Nanobody design against a MerR family transcriptional regulator

The target is a MerR family transcriptional regulator from Streptosporangiaceae, possibly a single domain of the full protein. Its site is a helical surface mixing aromatic and small hydrophobic side chains with arginines. All structures and binding changes described here are computational predictions rather than experimental observations.

Target sequence: MAAEPLTASQVANRLRVPVSRVYVWAHRYQARKARRGRTVYYDWHDLKTIERCIRLGQPVPETPQERDQLRAHAAA

Starting nanobody sequence: EVQLVESGGGLVQAGGSLRLFCAASGFDVEISFMAWLRQAPGKRREWVALIFDDGEKHYADSVKDRFTISRDNAKNTVSLQMNSLKPEDTAIYFCARPDPYGNDLWGQGTQVTVSS

Folding the sequences together gives this model.
Amino acid sequence: MAAEPLTASQVANRLRVPVSRVYVWAHRYQARKARRGRTVYYDWHDLKTIERCIRLGQPVPETPQERDQLRAHAAA
Amino acid sequence: EVQLVESGGGLVQAGGSLRLFCAASGFDVEISFMAWLRQAPGKRREWVALIFDDGEKHYADSVKDRFTISRDNAKNTVSLQMNSLKPEDTAIYFCARPDPYGNDLWGQGTQVTVSS
């Protein structure tokens, strides 16, 4: 389950991007998500990693698991 | 040449319906993410509806259950059916192709005015 679950709108507010872009990223890169009732929540750290790769012109790993590994290596 | 052209805007009374169309040229809507956004006077542009290449759709809460985005791949168009219109829906409506890197393609927009 996501470490910090946020709606697409909450992610968009934090990153100062249009919410439509968050949906595009989540769909294109299979962002980690969970449904709770009628609401979809995304893993903040996963979407933040996607945004960071895009902003820095780096390849976005295709899966949440690959993005987890990217974050783990950067922290080491 | 890559282009989006919106049409179908106009004046409509509250409670009425209107259908907007977006004609795409230079690329296929079938394999694209397509969106409608709107901008009311004095407000920021806000997203309204999205349709993905696999047909998945998303709507802003303010229009959910009233608006329907759809796609006609044979005509290479995207449409927005707007029902139960309210004065708050008054805006310029834009068709767009969002891009993960922010290089979005936009149309010129079509005016929708909802009178009370």

Residues are numbered sequentially along each chain, without an antibody numbering scheme. In the starting complex, the binder's framework W47 and CDR2 residues L50, F52 and H58 gather around the target's Y23. The binder's F33, in CDR1, lies against target V24, H27 and R28, while its D53 hydrogen-bonds to H27. From CDR3, P98 and P100 touch target V24, the backbone of P100 bonds to target W25, and Y101 reaches target I54. Every change is made in the binder, on the running best.

The first step, F52->H with E56->T in CDR2, is computed to be unfavorable. F52 had covered target Y23, V24 and H27, whereas E56 only grazed H27. A smaller, more polar ring may suit that patch less well, but the variant has no reliable pose in which to check this.

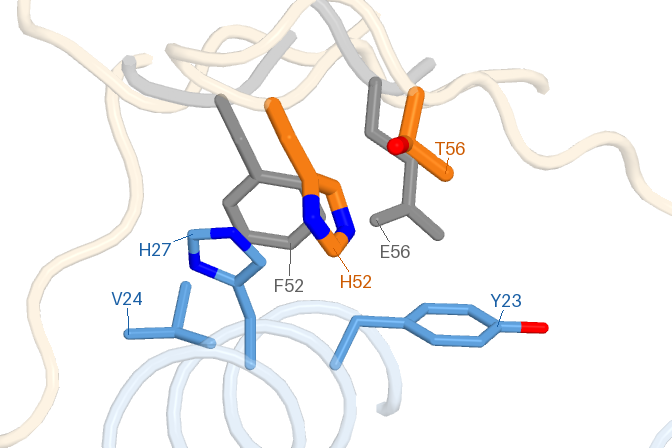
F52->H and E56->T near target Y23, V24 and H27, with old side chains in gray, new ones in orange and target residues in blue. Each close-up shows one of several predicted models, with close polar atoms joined by dashes; some don't hold up in repeat predictions, and the text doesn't count them.

Combining F52->H, H58->N and P100->E is computed to be neutral, so the starting design stays. E100 keeps the backbone bond to target W25 and trades contact with V24 for a salt bridge to R28 and a hydrogen bond to Y29. N58 still meets target Y23, but H52 has little hold on the patch that phenylalanine covered. Gains and losses may cancel.

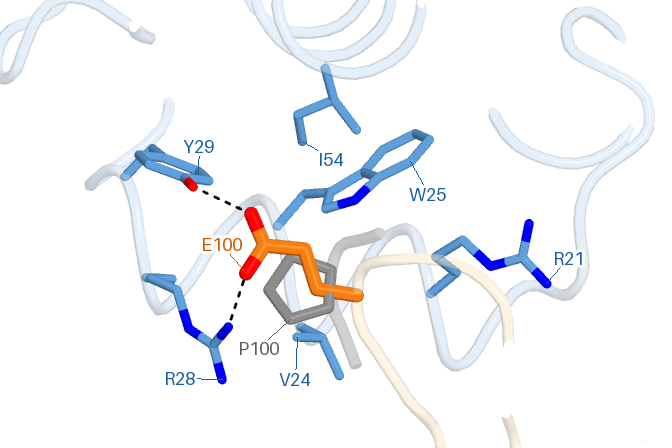
P100->E with target R21, V24, W25, R28, Y29 and I54.

H58->Y, P100->V and D104->I together are computed to be unfavorable. They enlarge the ring beside target Y23, remove a proline's constraint from CDR3 and eliminate a negative charge near target R21. With no dependable pose, the cause remains open.

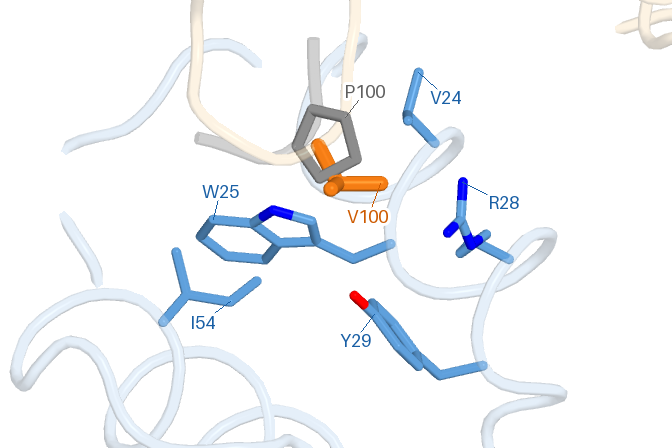
P100->V with target V24, W25, R28, Y29 and I54.

F33->Y alone is computed to be favorable and becomes the running best. The ring still rests on target V24, H27 and R28, and the residue now hydrogen-bonds to H27 and the backbone of R28. Nearby, the binder's D54 takes over from D53 in bonding to H27. The added hydroxyl probably helps by finding polar partners without sacrificing aromatic packing.

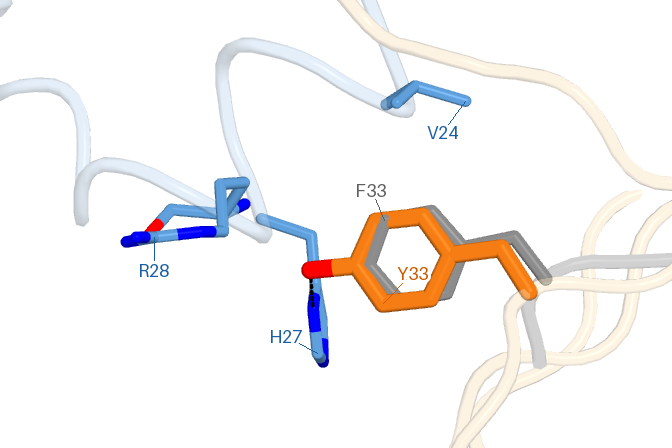
F33->Y with target V24, H27 and R28.

For P100->W, the computed effect is neutral, and proline stays. Tryptophan preserves the V24 contact and the backbone bond to W25 while extending to target R28 and Y29. The contacts do not explain why this wider coverage brings no gain.

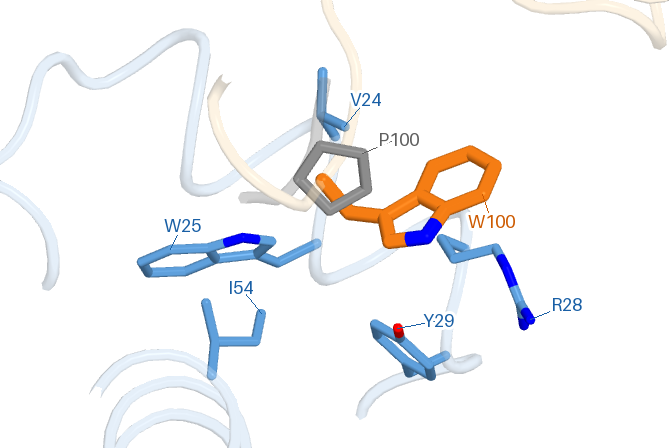
P100->W with target V24, W25, R28, Y29 and I54.

The set Y33->W, L50->F and D104->S is computed to be strongly unfavorable. D104 had no stable contact, but Y33 sat against target V24, H27 and R28, and L50 against S20 and Y23. Enlarging both could crowd the interface, although no trustworthy pose is available to show it.

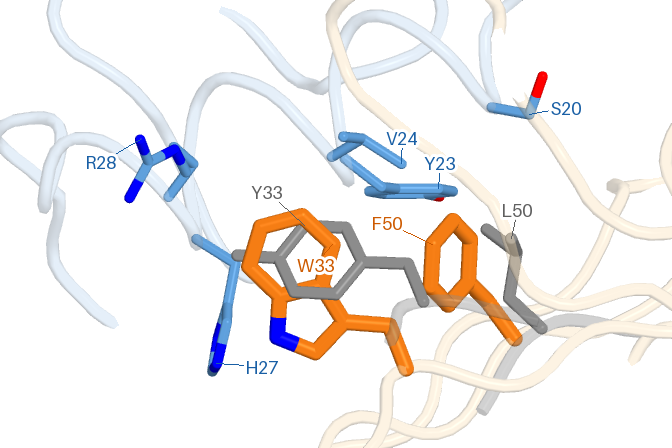
Y33->W and L50->F with target S20, Y23, V24, H27 and R28.

Pairing D53->N with E56->F is computed to be unfavorable, and again the pose is uncertain. Both CDR2 acids only brushed target H27, so direct contacts explain little. Their charge may matter beside an arginine-rich target.

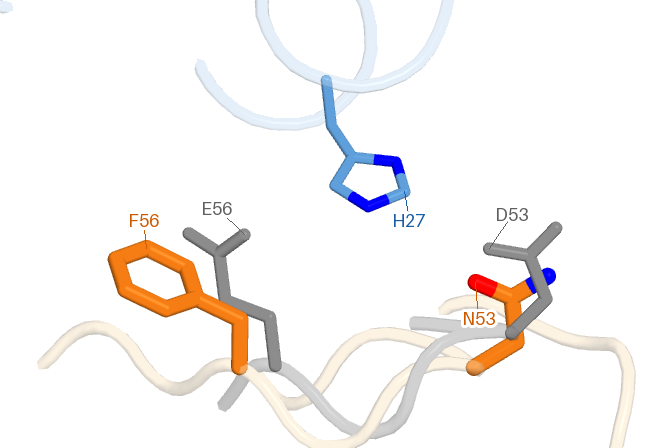
D53->N and E56->F beside target H27.

The next step, P98->L with Y101->V in CDR3, is computed to be favorable, and both are carried forward. The new residues keep the old partners, target V24 and I54 respectively. The differences lie around them: the binder's D99 makes a backbone hydrogen bond to target R21, D104 forms a salt bridge with the same arginine, and P100 reaches target R28. The loop seems to settle better, though neither change can be credited separately.

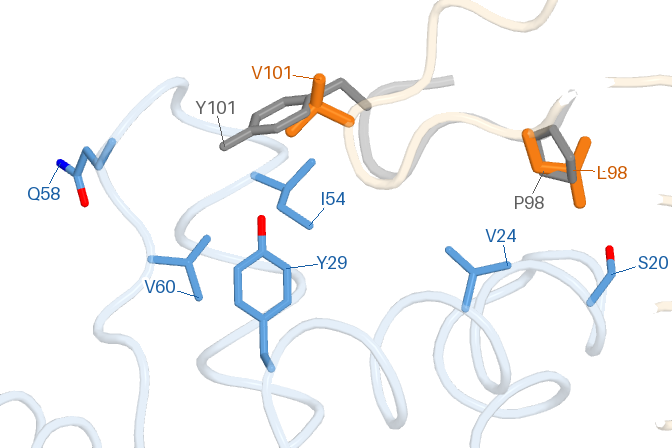
Y101->V and P98->L with target S20, V24, Y29, I54, Q58 and V60.

Making Y33->W, H58->Y and D99->E is computed to be unfavorable. Y58 and E99 preserve their predecessors' contacts, while W33 packs like tyrosine but loses the hydrogen bonds to target H27 and R28. The binder's L50 also leaves target S20, and D53 replaces D54 at H27. A new salt bridge from binder E56 to target K33 apparently does not compensate.

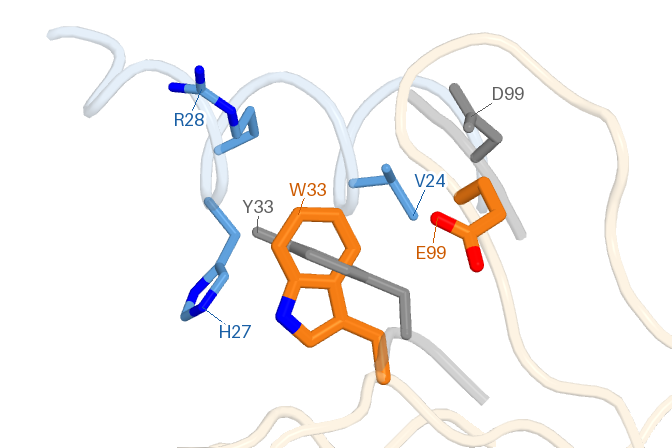
Y33->W and D99->E with target V24, H27 and R28.

With Y33->R, L50->G and F52->N, the result is computed to be strongly unfavorable, and no convincing pose emerges. These changes strip away much of the hydrophobic surface facing target Y23, V24 and H27, and put a positive charge near target R28. Either effect could contribute.

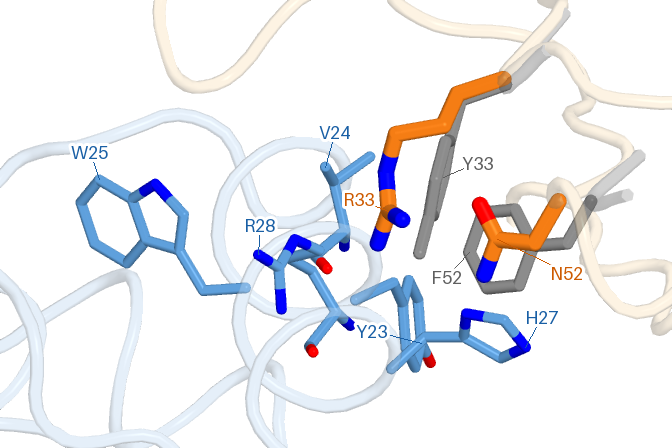
Y33->R and F52->N, laid onto the earlier design's pose, with target Y23, V24, W25, H27 and R28.

F52->L, D54->N and P100->V are together computed to be favorable, giving a new running best. L52 leaves target Y23 but holds V24 and H27, and L50 now reaches V24 too. N54 rests against H27 as D53 resumes the hydrogen bond. V100 keeps the backbone bond to target W25 and, leaving V24, nestles against W25, R28 and Y29. Y33 loses its hydrogen bonds and its R28 contact, so improved hydrophobic fit may outweigh them. Valine at 100 also appeared in an earlier unfavorable set, a reminder that a group's outcome need not apply to each member.

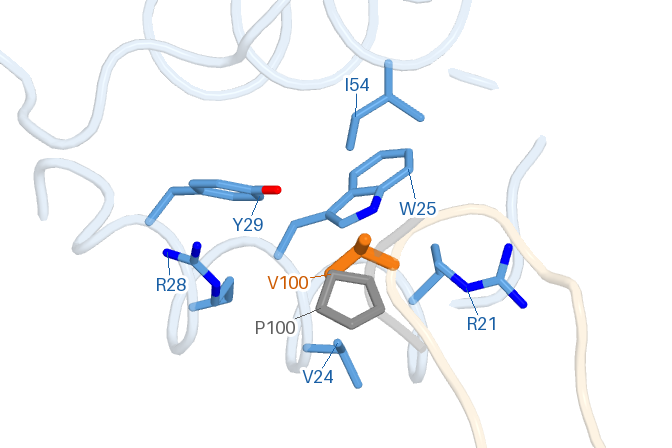
P100->V with target R21, V24, W25, R28, Y29 and I54.

Trimming side chains with Y33->L and V100->A is computed to be unfavorable. L33 retains target V24 but loses H27, and A100 keeps its backbone bond to W25 without packing against it. The binder's L52 also slips off V24. The smaller residues probably leave this surface underfilled.

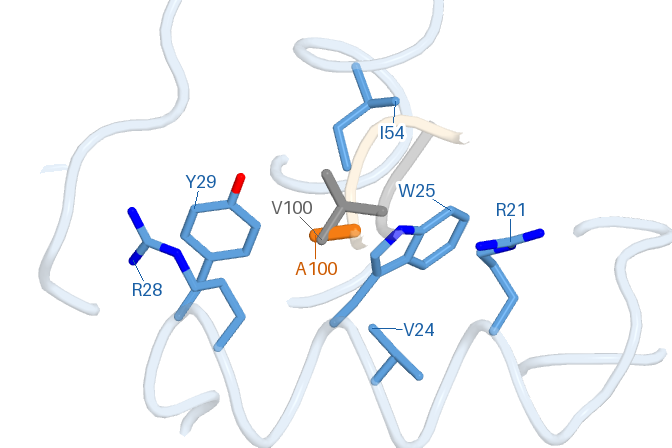
V100->A with target R21, V24, W25, R28, Y29 and I54.

The combination N54->Y, L98->Q and D99->H is computed to be unfavorable. Q98 hydrogen-bonds to target S20 and packs against S20 and V24, which leucine had only skimmed in the running best. However, Y54 hardly meets target H27, and the binder's V101 leaves target I54. Both the backbone bond from position 99 and the D104 salt bridge to target R21 disappear, plausibly costing more than the S20 bond returns.

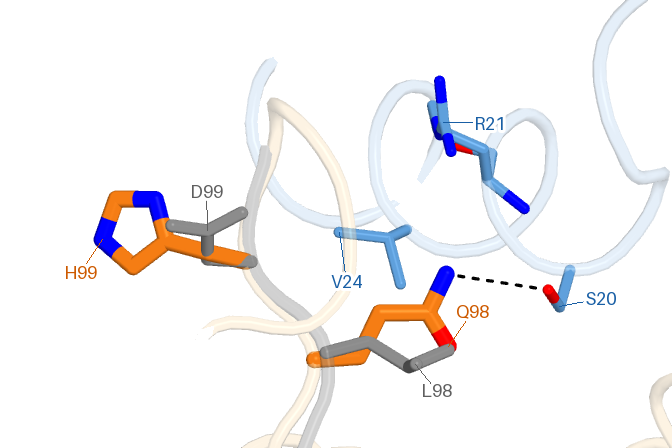
L98->Q and D99->H with target S20, R21 and V24.

On its own, L50->I is computed to be strongly unfavorable. Leucine packed against target Y23 and V24, whereas isoleucine makes only glancing contact there, and the binder's V101 loses target I54. The two isomers are similarly hydrophobic, so shape is the likely cause: branching closer to the backbone appears to fit poorly here.

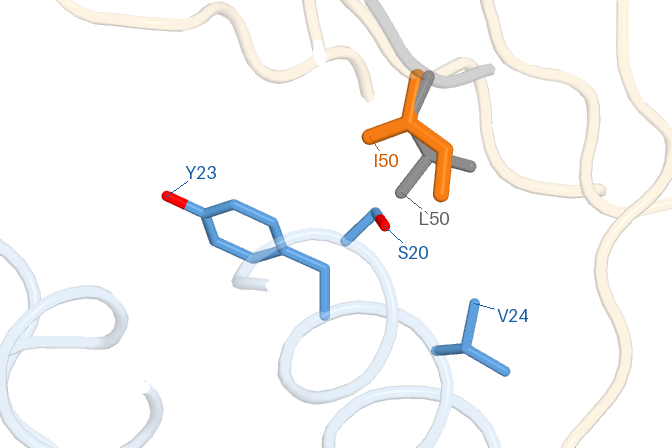
L50->I with target S20, Y23 and V24.

E30->S and S32->N in CDR1, with D99->T in CDR3, are computed to be favorable, and all are kept. Positions 30 and 32 have no lasting target contact before or after, T99 maintains the backbone bond to target R21, and V101 lets go of target I54. The contacts do not account for the gain, which might come from loop conformation.

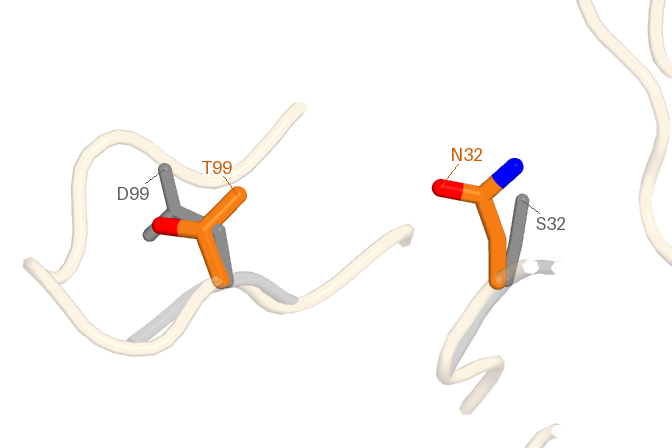
D99->T and S32->N, with no target residue close enough to be drawn.

Introducing D53->L and G102->L is computed to be strongly unfavorable. L53 touches target H27 but cannot replace aspartate's side-chain hydrogen bond, and the binder's N54 loses H27 as well. L102, like glycine, scarcely reaches target R21. Y33 regains a bond to H27 and L50 returns to target S20, evidently without making up the difference. Both the lost carboxylate and the lost flexibility of glycine are possible causes.

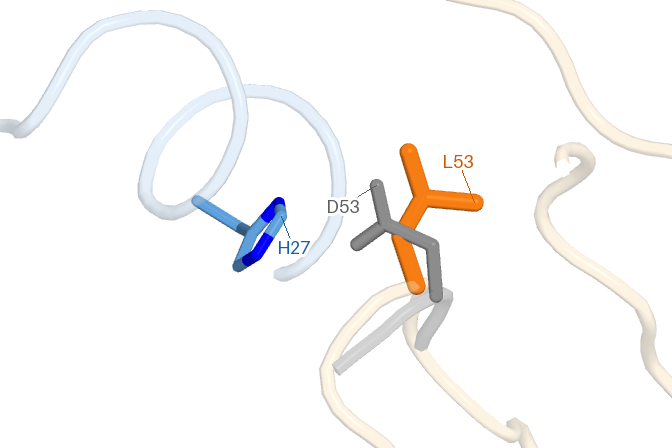
D53->L beside target H27.

The best design overall carries E30->S, S32->N, F33->Y, F52->L, D54->N, P98->L, D99->T, P100->V and Y101->V. It is predicted to bind far better than the start, with a confidently modelled interface.

Final nanobody sequence: EVQLVESGGGLVQAGGSLRLFCAASGFDVSINYMAWLRQAPGKRREWVALILDNGEKHYADSVKDRFTISRDNAKNTVSLQMNSLKPEDTAIYFCARLTVVGNDLWGQGTQVTVSS

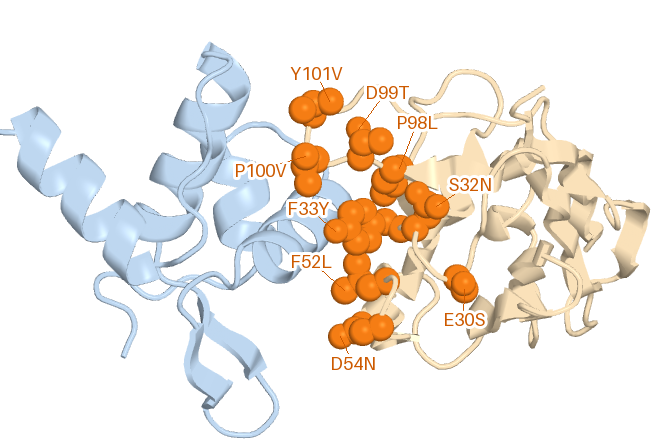
The final complex, with the target in pale blue, the binder in pale orange and side chains that differ from the start as orange spheres.

The predictions favor a binder that covers target Y23 and V24 with well-fitted hydrophobic side chains and offers polar partners to H27 and R21. The clearest preferences, each tested alone, are tyrosine over phenylalanine at binder position 33 and leucine over isoleucine at 50. W47 and H58 flank target Y23, while L52 and L98 meet V24. Target H27 is served by a hydrogen bond from D53, with N54 alongside. In CDR3, the favored arrangement has backbone bonds from 99 to target R21 and from 100 to target W25, a salt bridge from D104 to R21, and a compact valine at 100 against W25, R28 and Y29. Contact with target I54 appears dispensable.

On evidence mostly from grouped changes, the predictions argue against tryptophan, leucine or arginine at 33, polar residues at 52, resizing L50, replacing D53 and disturbing the bonds to target R21. Extra bulk or a new hydrogen bond is no guarantee of a predicted gain, especially when existing contacts are lost along the way.